User: The target is a GST C-terminal domain-containing protein from Cyanobacteriota.

Target sequence: MSNLYEILNKIKEAPGIYLGRPSVSDLFMFLMGYEFARSEMDVDLDEEEELFYDSFQPWLQQRLRVLSVSRWAKLIMLSCHDEKAGFDKFFFLLDEFRQQARQQVA

Starting nanobody (VHH) sequence: QWQLVESGGGLVQAGGSLRLSCTASGFTISKYAMGWYRQTAGNEREWVALINAFRYKLYADSVKGRFTISRDNAKNTVYLQMNSLKPEDTAVYYCTAKRVKGGFLDIEEYWGQGTPVTVSS

This is the structural model for those sequences.
Amino acid sequence: MSNLYEILNKIKEAPGIYLGRPSVSDLFMFLMGYEFARSEMDVDLDEEEELFYDSFQPWLQQRLRVLSVSRWAKLIMLSCHDEKAGFDKFFFLLDEFRQQARQQVA
Amino acid sequence: QWQLVESGGGLVQAGGSLRLSCTASGFTISKYAMGWYRQTAGNEREWVALINAFRYKLYADSVKGRFTISRDNAKNTVYLQMNSLKPEDTAVYYCTAKRVKGGFLDIEEYWGQGTPVTVSS
Repeated sequence: MSNLYEILNKIKEAPGIYLGRPSVSDLFMFLMGYEFARSEMDVDLDEEEELFYDSFQPWLQQRLRVLSVSRWAKLIMLSCHDEKAGFDKFFFLLDEFRQQARQQVA
Repeated sequence: QWQLVESGGGLVQAGGSLRLSCTASGFTISKYAMGWYRQTAGNEREWVALINAFRYKLYADSVKGRFTISRDNAKNTVYLQMNSLKPEDTAVYYCTAKRVKGGFLDIEEYWGQGTPVTVSS
């Protein structure tokens, strides 16, 4: 399992510890900090991490049928009443994205 | 010096086909997500297709089922096969290469100069 998905799984299971609450907007900012730290430490991405960072945004824009260039957390919140619903929807969409990616690599 | 060079554009009748090529020099595409955008005069560039380093493919709804993106890493080249062309596909087509090094904050991104495609009715 990649470092990114290990961290995402920990956050999914215990968002209070890592984010203070289940929030898709706070998750986005957490990942921005994580990304910044890895860039400063010159850490190489693995295949699954590269797939997320290069493809999830354009995939999501198509999946949600939106033209907005807003980053994925704001796009998800367009259809959600609160940050917890957005948080849950992110992980649902992430699983769908990963499943579709596996089907195309075969 | 890095470079992306598009080729294969031109004039074609509606319903016809074209194959665009984009060859990289100065870097190898093997670790890059490769893509195509298009632009008509007075409009913003529109995303068309993407194929990442693991050959995951994604298409804009307007071209799905008609266009196919592929890559040949040994030739350092990415292709866009465009079938069933429509006048609405008329645009300058740009090749892109993108590599993410530190997530969303550290993206290497290269653009070609474009190849024009005209689809006559």

All structures and binding effects discussed here are predicted by computation rather than measured.

The first step changes the binder's CDR2 loop with Phe54Tyr, Tyr56Leu and Leu58Tyr, numbering sequentially along each chain. How does it fare?

Model: It ranks lower than the starting design, which remains the incumbent, the best design so far. The changes add a hydroxyl at position 54 and exchange the aromatic and aliphatic side chains at 56 and 58. Neither design has a reliable placement on the target, so contacts cannot explain the result.

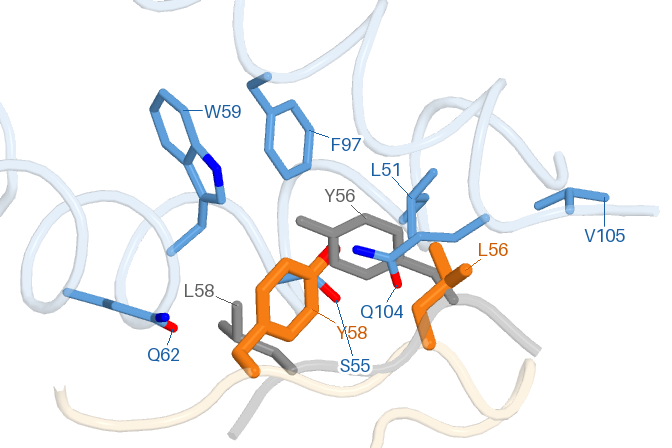
Tyr56Leu and Leu58Tyr near target Leu51, Trp59 and Phe97, with old side chains gray, new ones orange and target residues blue. In every panel, a dashed line is a polar contact in that particular model; the description keeps to bonds found in a majority of the models.

User: What about Phe54Tyr with Tyr56Met?

Model: This pair also ranks worse than the start. Methionine puts a flexible chain in place of a ring, but with the binding arrangement still uncertain, neither change can be tied to a contact.

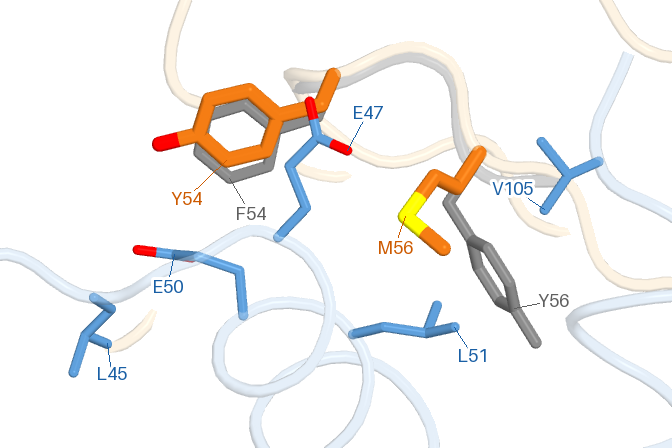
Tyr56Met and Phe54Tyr near target Glu47, Glu50 and Leu51, with the old binder laid onto the new pose.

User: And Tyr56Leu with Lys57Ser?

Model: The variant is a poorer predicted binder than the start. CDR2 gives up a ring and a positive charge together, and there is no dependable model of the complex to show whether either matters.

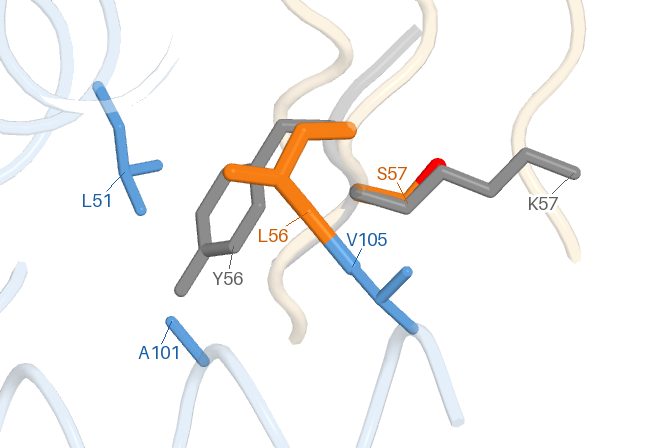
Tyr56Leu and Lys57Ser near target Leu51, Ala101 and Val105, with the old binder superposed on the new pose.

User: The next step combines Tyr59Glu in CDR2 with Lys101Glu and Asp106Ile in CDR3. What happens?

Model: It scores below the start. The binder becomes more negative overall, which might suit an acidic target surface poorly, though that is conjecture without a settled pose.

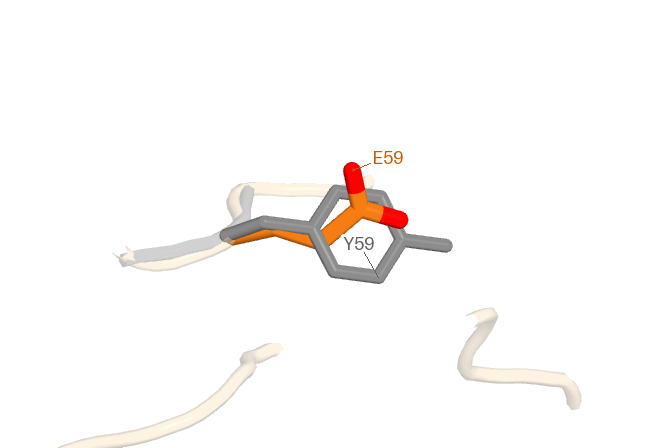
Tyr59Glu, with the old binder laid onto the new pose and no target residue close enough to draw.

User: How do Gly103Trp and Phe104Trp in CDR3 do?

Model: The modelled interaction gets weaker. Two bulky indoles now sit side by side, one replacing a flexible glycine, but where they would meet the target is unresolved.

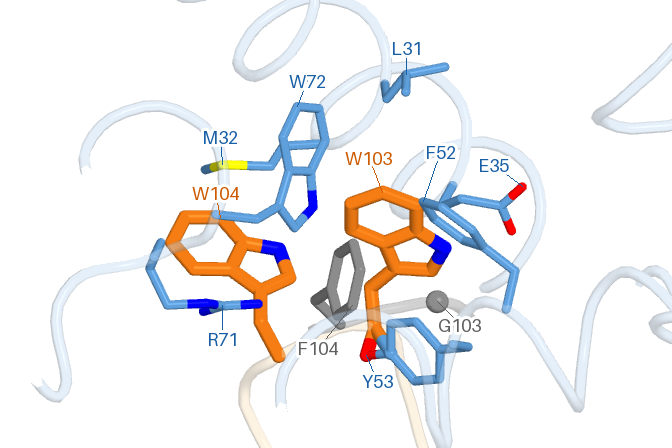
Gly103Trp and Phe104Trp near target Met32, Glu35, Tyr53 and Trp72.

User: What comes of Tyr56His with Asp106Glu?

Model: They rank lower than the start. CDR2 gets a smaller, more polar ring and CDR3 a longer acidic side chain. The docking is again too uncertain to supply a reason.

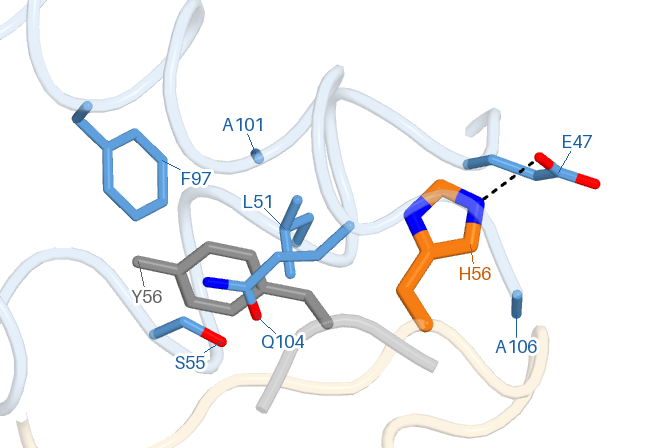
Tyr56His near target Leu51, Ser55, Phe97 and Gln104.

User: And Gly102Lys alone, in CDR3?

Model: It ranks worse, so the start is still the incumbent. The drop belongs to this one change, but no trustworthy contacts distinguish an effect of charge from one of bulk or lost flexibility.

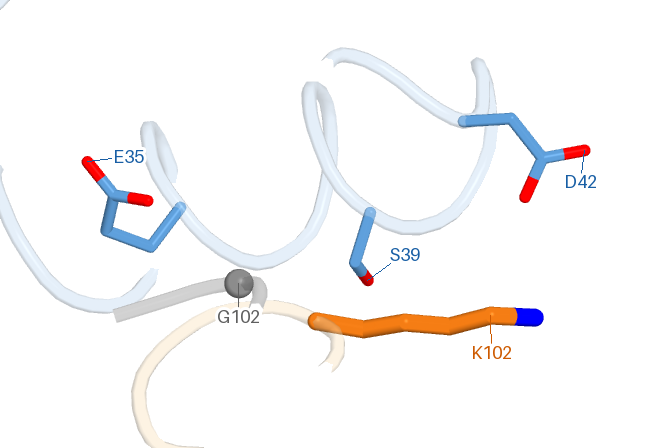
Gly102Lys near target Glu35, Ser39 and Asp42.

User: Back in CDR2, what do Asn52Ile, Phe54Arg and Leu58Gln do?

Model: Together they make a poorer predicted binder. One polar position turns hydrophobic while two hydrophobic ones turn polar or charged. The binder still has no well-defined position on the target, leaving the cause open.

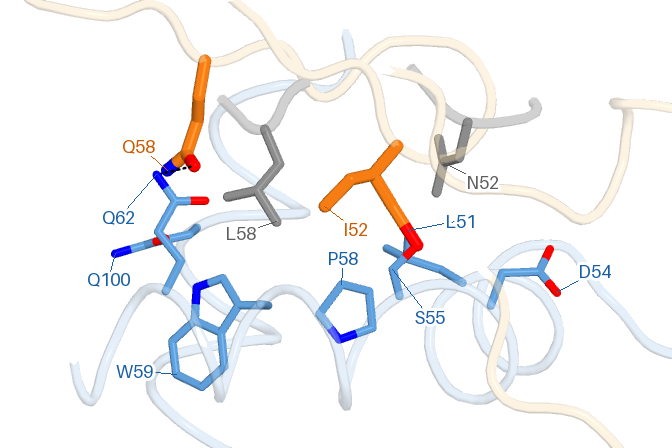
Leu58Gln and Asn52Ile near target Asp54, Pro58, Trp59 and Gln62.

User: What about Leu105Ile in CDR3?

Model: It ranks higher than the start and becomes the incumbent. The complex is now modelled with confidence, with binder Ile105 resting against target Met32 and Phe36. Isoleucine is about as hydrophobic as leucine but branches closer to the backbone, so it may fit this nonpolar patch better or steady the loop.

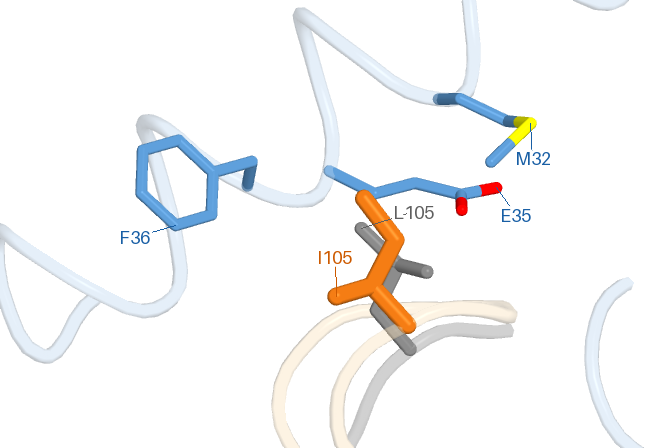
Leu105Ile beside target Met32, Glu35 and Phe36.

User: With Ile105 carried forward, how do Phe54His and Tyr56Phe fare?

Model: The modelled interaction gets stronger, and both changes are kept. Binder Phe54 lies against target Glu47 and Glu50. Histidine retains the Glu47 contact and hydrogen-bonds to Glu50, plausibly a better match for an acidic patch.

Binder Phe56 keeps the tyrosine's contacts with target Leu51, Ser55, Ala101 and Gln104 and adds Phe97, so this partly hydrophobic site appears not to need the hydroxyl. Meanwhile, binder Asn52 gains packing against target Asp54 and binder Lys98 loses it. Neither change can claim the gain alone.

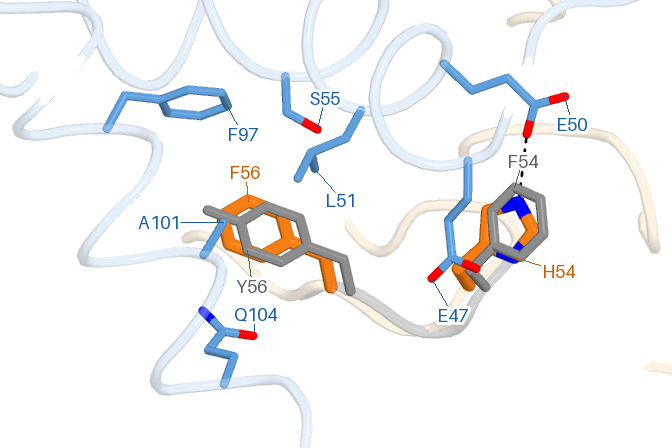
Tyr56Phe and Phe54His among target Glu47, Glu50, Leu51 and Phe97.

User: What does Val100Lys do in CDR3?

Model: It scores far below the incumbent. Binder Val100 sits against target Tyr53 and Asp54, and with lysine there the binder can no longer be placed reliably. Despite the nearby acid, the site seems to prefer a compact hydrophobic group to a long, charged one.

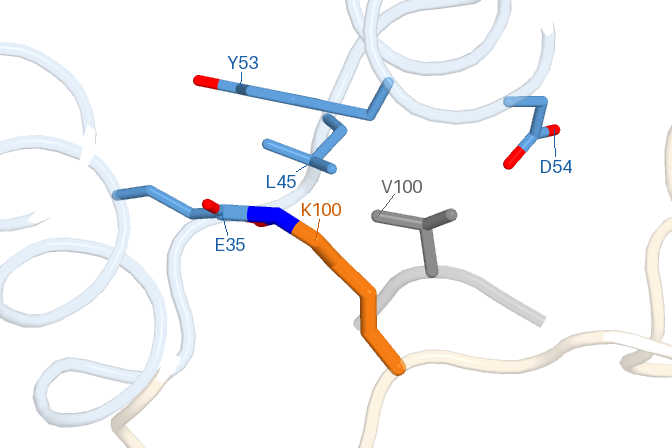
Val100Lys near target Leu45, Tyr53 and Asp54.

User: And Ala33Lys in CDR1, together with Ile105Leu?

Model: That step ranks far worse and is dropped. Binder Lys33 trades alanine's packing against target Asp54 for a hydrogen bond to its backbone. Binder Leu105 keeps target Phe36 but loses Met32. Elsewhere, binder Val100 comes away from target Tyr53 and Asp54, and binder Phe104 from target Phe28. This suggests a disturbed CDR3, consistent with isoleucine's earlier advantage, although Lys33 may contribute.

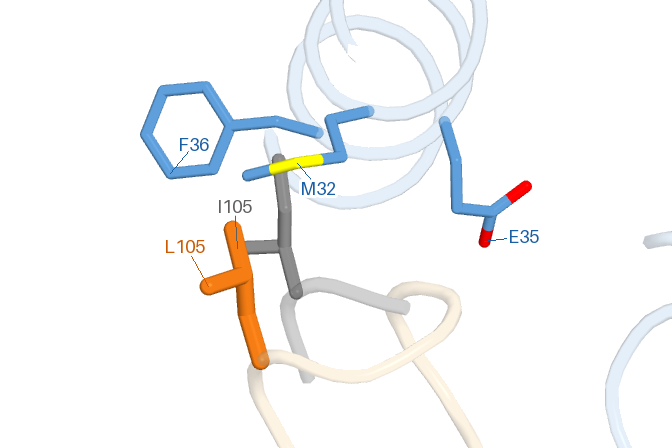
Ile105Leu beside target Met32, Glu35 and Phe36.

User: How about Asn52Tyr with Val100Thr?

Model: The result is a far poorer predicted binder, and its pose becomes uncertain. In the incumbent, Asn52 both touches and hydrogen-bonds to target Asp54, while Val100 meets target Tyr53 and Asp54. Tyrosine may be too large for the first role and threonine too polar for the second, but their effects are not separated.

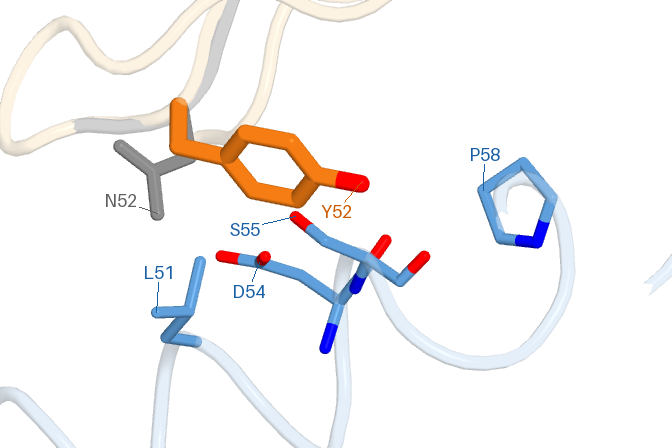
Asn52Tyr near target Asp54, Ser55 and Pro58, with the variant laid onto the earlier design's pose.

User: What follows from Lys98Leu, Gly102His and Phe104Tyr, all in CDR3?

Model: The design ranks better, and all three join the incumbent. Binder Lys98 has no lasting target contact, whereas Leu98 lies against target Asp54. Binder Gly102 only grazes target Glu35 and Ser39, whereas His102 packs against Arg38 and Ser39 and hydrogen-bonds to Asp42.

Binder Tyr104 keeps the backbone hydrogen bond to target Glu35 and the contacts with Tyr53 and Trp72. It gains Arg71 but gives up packing against Phe28, Met32, Glu35 and Phe52. The new contacts may outweigh those losses, though the credit belongs to the set.

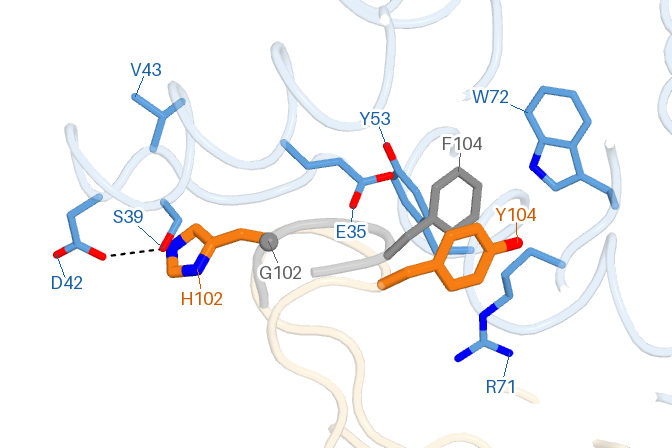
Phe104Tyr and Gly102His among target Glu35, Ser39, Asp42, Tyr53 and Trp72.

User: What about Gly103Tyr and Ile107Trp?

Model: The modelled interaction gets much weaker, so the incumbent stands. Binder Tyr103 packs against target Tyr53, which glycine only brushes, while Trp107 finds no steady partner in place of isoleucine's faint contact with target Arg71. Binder Tyr59 and Asp61 lose their backbone hydrogen bonds to target Gln62, and binder His102 loses target Arg38. The added bulk may shift the binder as a whole.

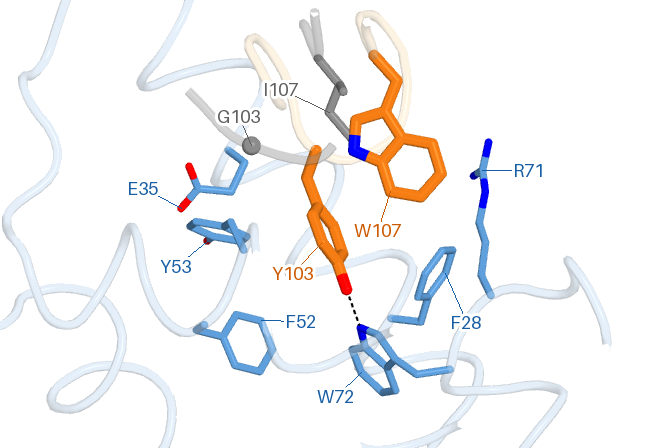
Gly103Tyr and Ile107Trp near target Glu35, Tyr53, Arg71 and Trp72.

User: And Val100His with Lys101Leu?

Model: They rank far lower and are not kept. The incumbent's Val100 now nestles against target Leu45 and Tyr53, with its Lys101 just skimming Leu45. The variant has no dependable pose. A larger, polar ring probably suits the valine's site poorly, though Leu101 could share the blame.

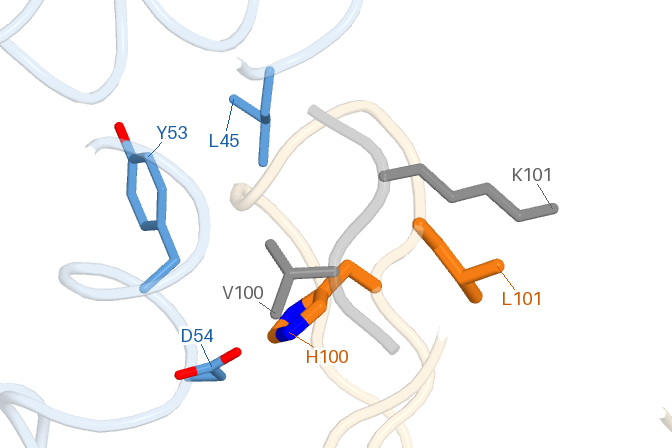
Val100His and Lys101Leu near target Leu45, Tyr53 and Asp54, with the variant superposed on the earlier design's pose.

User: How does Lys101Tyr do with Gly103Tyr?

Model: This pair scores far below the incumbent. Binder position 101 exchanges a marginal contact with target Leu45 for one with Arg71. Binder Tyr103 gains packing against target Glu35, Phe36 and Ser39, and binder Asn52 a hydrogen bond to target Ser55. However, binder Tyr59, Leu98 and His102 lose their respective contacts with target Gln62, Asp54 and Arg38. Again, new packing at 103 seems to come at the expense of established contacts.

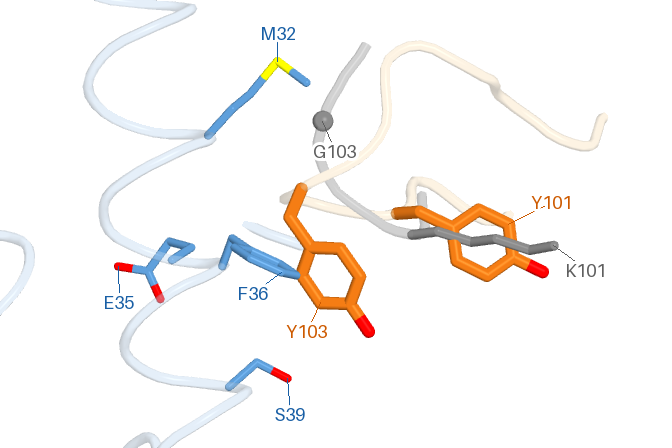
Gly103Tyr and Lys101Tyr with target Glu35, Phe36 and Ser39, the old binder laid onto the new pose.

User: What happens with Ala33Arg in CDR1 and Lys57Ile in CDR2?

Model: The design is a far better predicted binder and becomes the incumbent. Binder Arg33 keeps alanine's packing against target Asp54 and adds a hydrogen bond to that residue's backbone, whereas the earlier lysine makes only the bond. Binder Ile57 preserves the backbone hydrogen bond to target Gln104, which does not directly involve its side chain.

Elsewhere, binder Leu50 and His102 gain packing against target Pro58 and Asp42 respectively, and binder Asp61 adds a hydrogen bond to target Gln62, while binder Ile105 leaves target Phe36. The interface may be better seated overall, but neither change is tested alone.

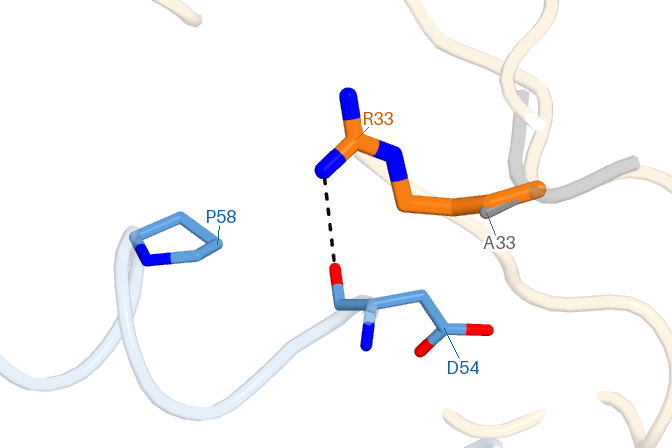
Ala33Arg beside target Asp54 and Pro58.

User: Which design is best overall, and what does this target want from a binder?

Model: The current incumbent is best, ranking far higher than the start. It carries Ala33Arg, Phe54His, Tyr56Phe, Lys57Ile, Lys98Leu, Gly102His, Phe104Tyr and Leu105Ile.

Final sequence: QWQLVESGGGLVQAGGSLRLSCTASGFTISKYRMGWYRQTAGNEREWVALINAHRFILYADSVKGRFTISRDNAKNTVYLQMNSLKPEDTAVYYCTALRVKHGYIDIEEYWGQGTPVTVSS

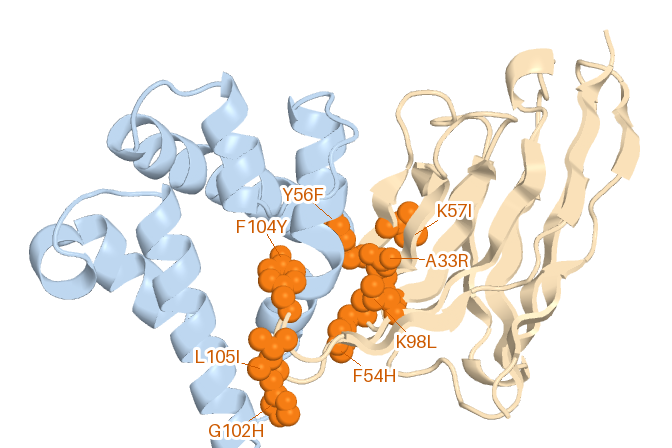
The whole final complex, with the target pale blue, the binder pale orange and side chains that differ from the start as orange spheres.

The predictions favor a binder that offers hydrogen bonds to the acidic residues of this mostly helical surface and fitted nonpolar groups to the patches between them. Target Asp54 is a hub, met by binder Arg33, Asn52 and Leu98. Polar rings suit binder positions 54 and 102, where histidines bond to target Glu50 and Asp42.

For packing, they favor binder Phe56 against target Leu51 and Phe97, an aromatic residue at binder 104 against target Tyr53 and Trp72, and compact Val100 against target Leu45 and Tyr53. Isoleucine is preferred to leucine at binder 105, the only gain traced to a single change, although its final partner is target Glu35 rather than Met32 and Phe36.

Binder Trp47, Leu50 and Leu58 supply hydrophobic cover for target Pro58. Backbone hydrogen bonds link binder Ile57 to target Gln104, and binder Tyr59 and framework Asp61 to target Gln62.

The predictions disfavor charged or polar replacements for binder Val100 and bulky aromatics in place of binder Gly103, though most of that evidence comes from combined changes. They also caution against gaining a local contact while losing established ones across the interface.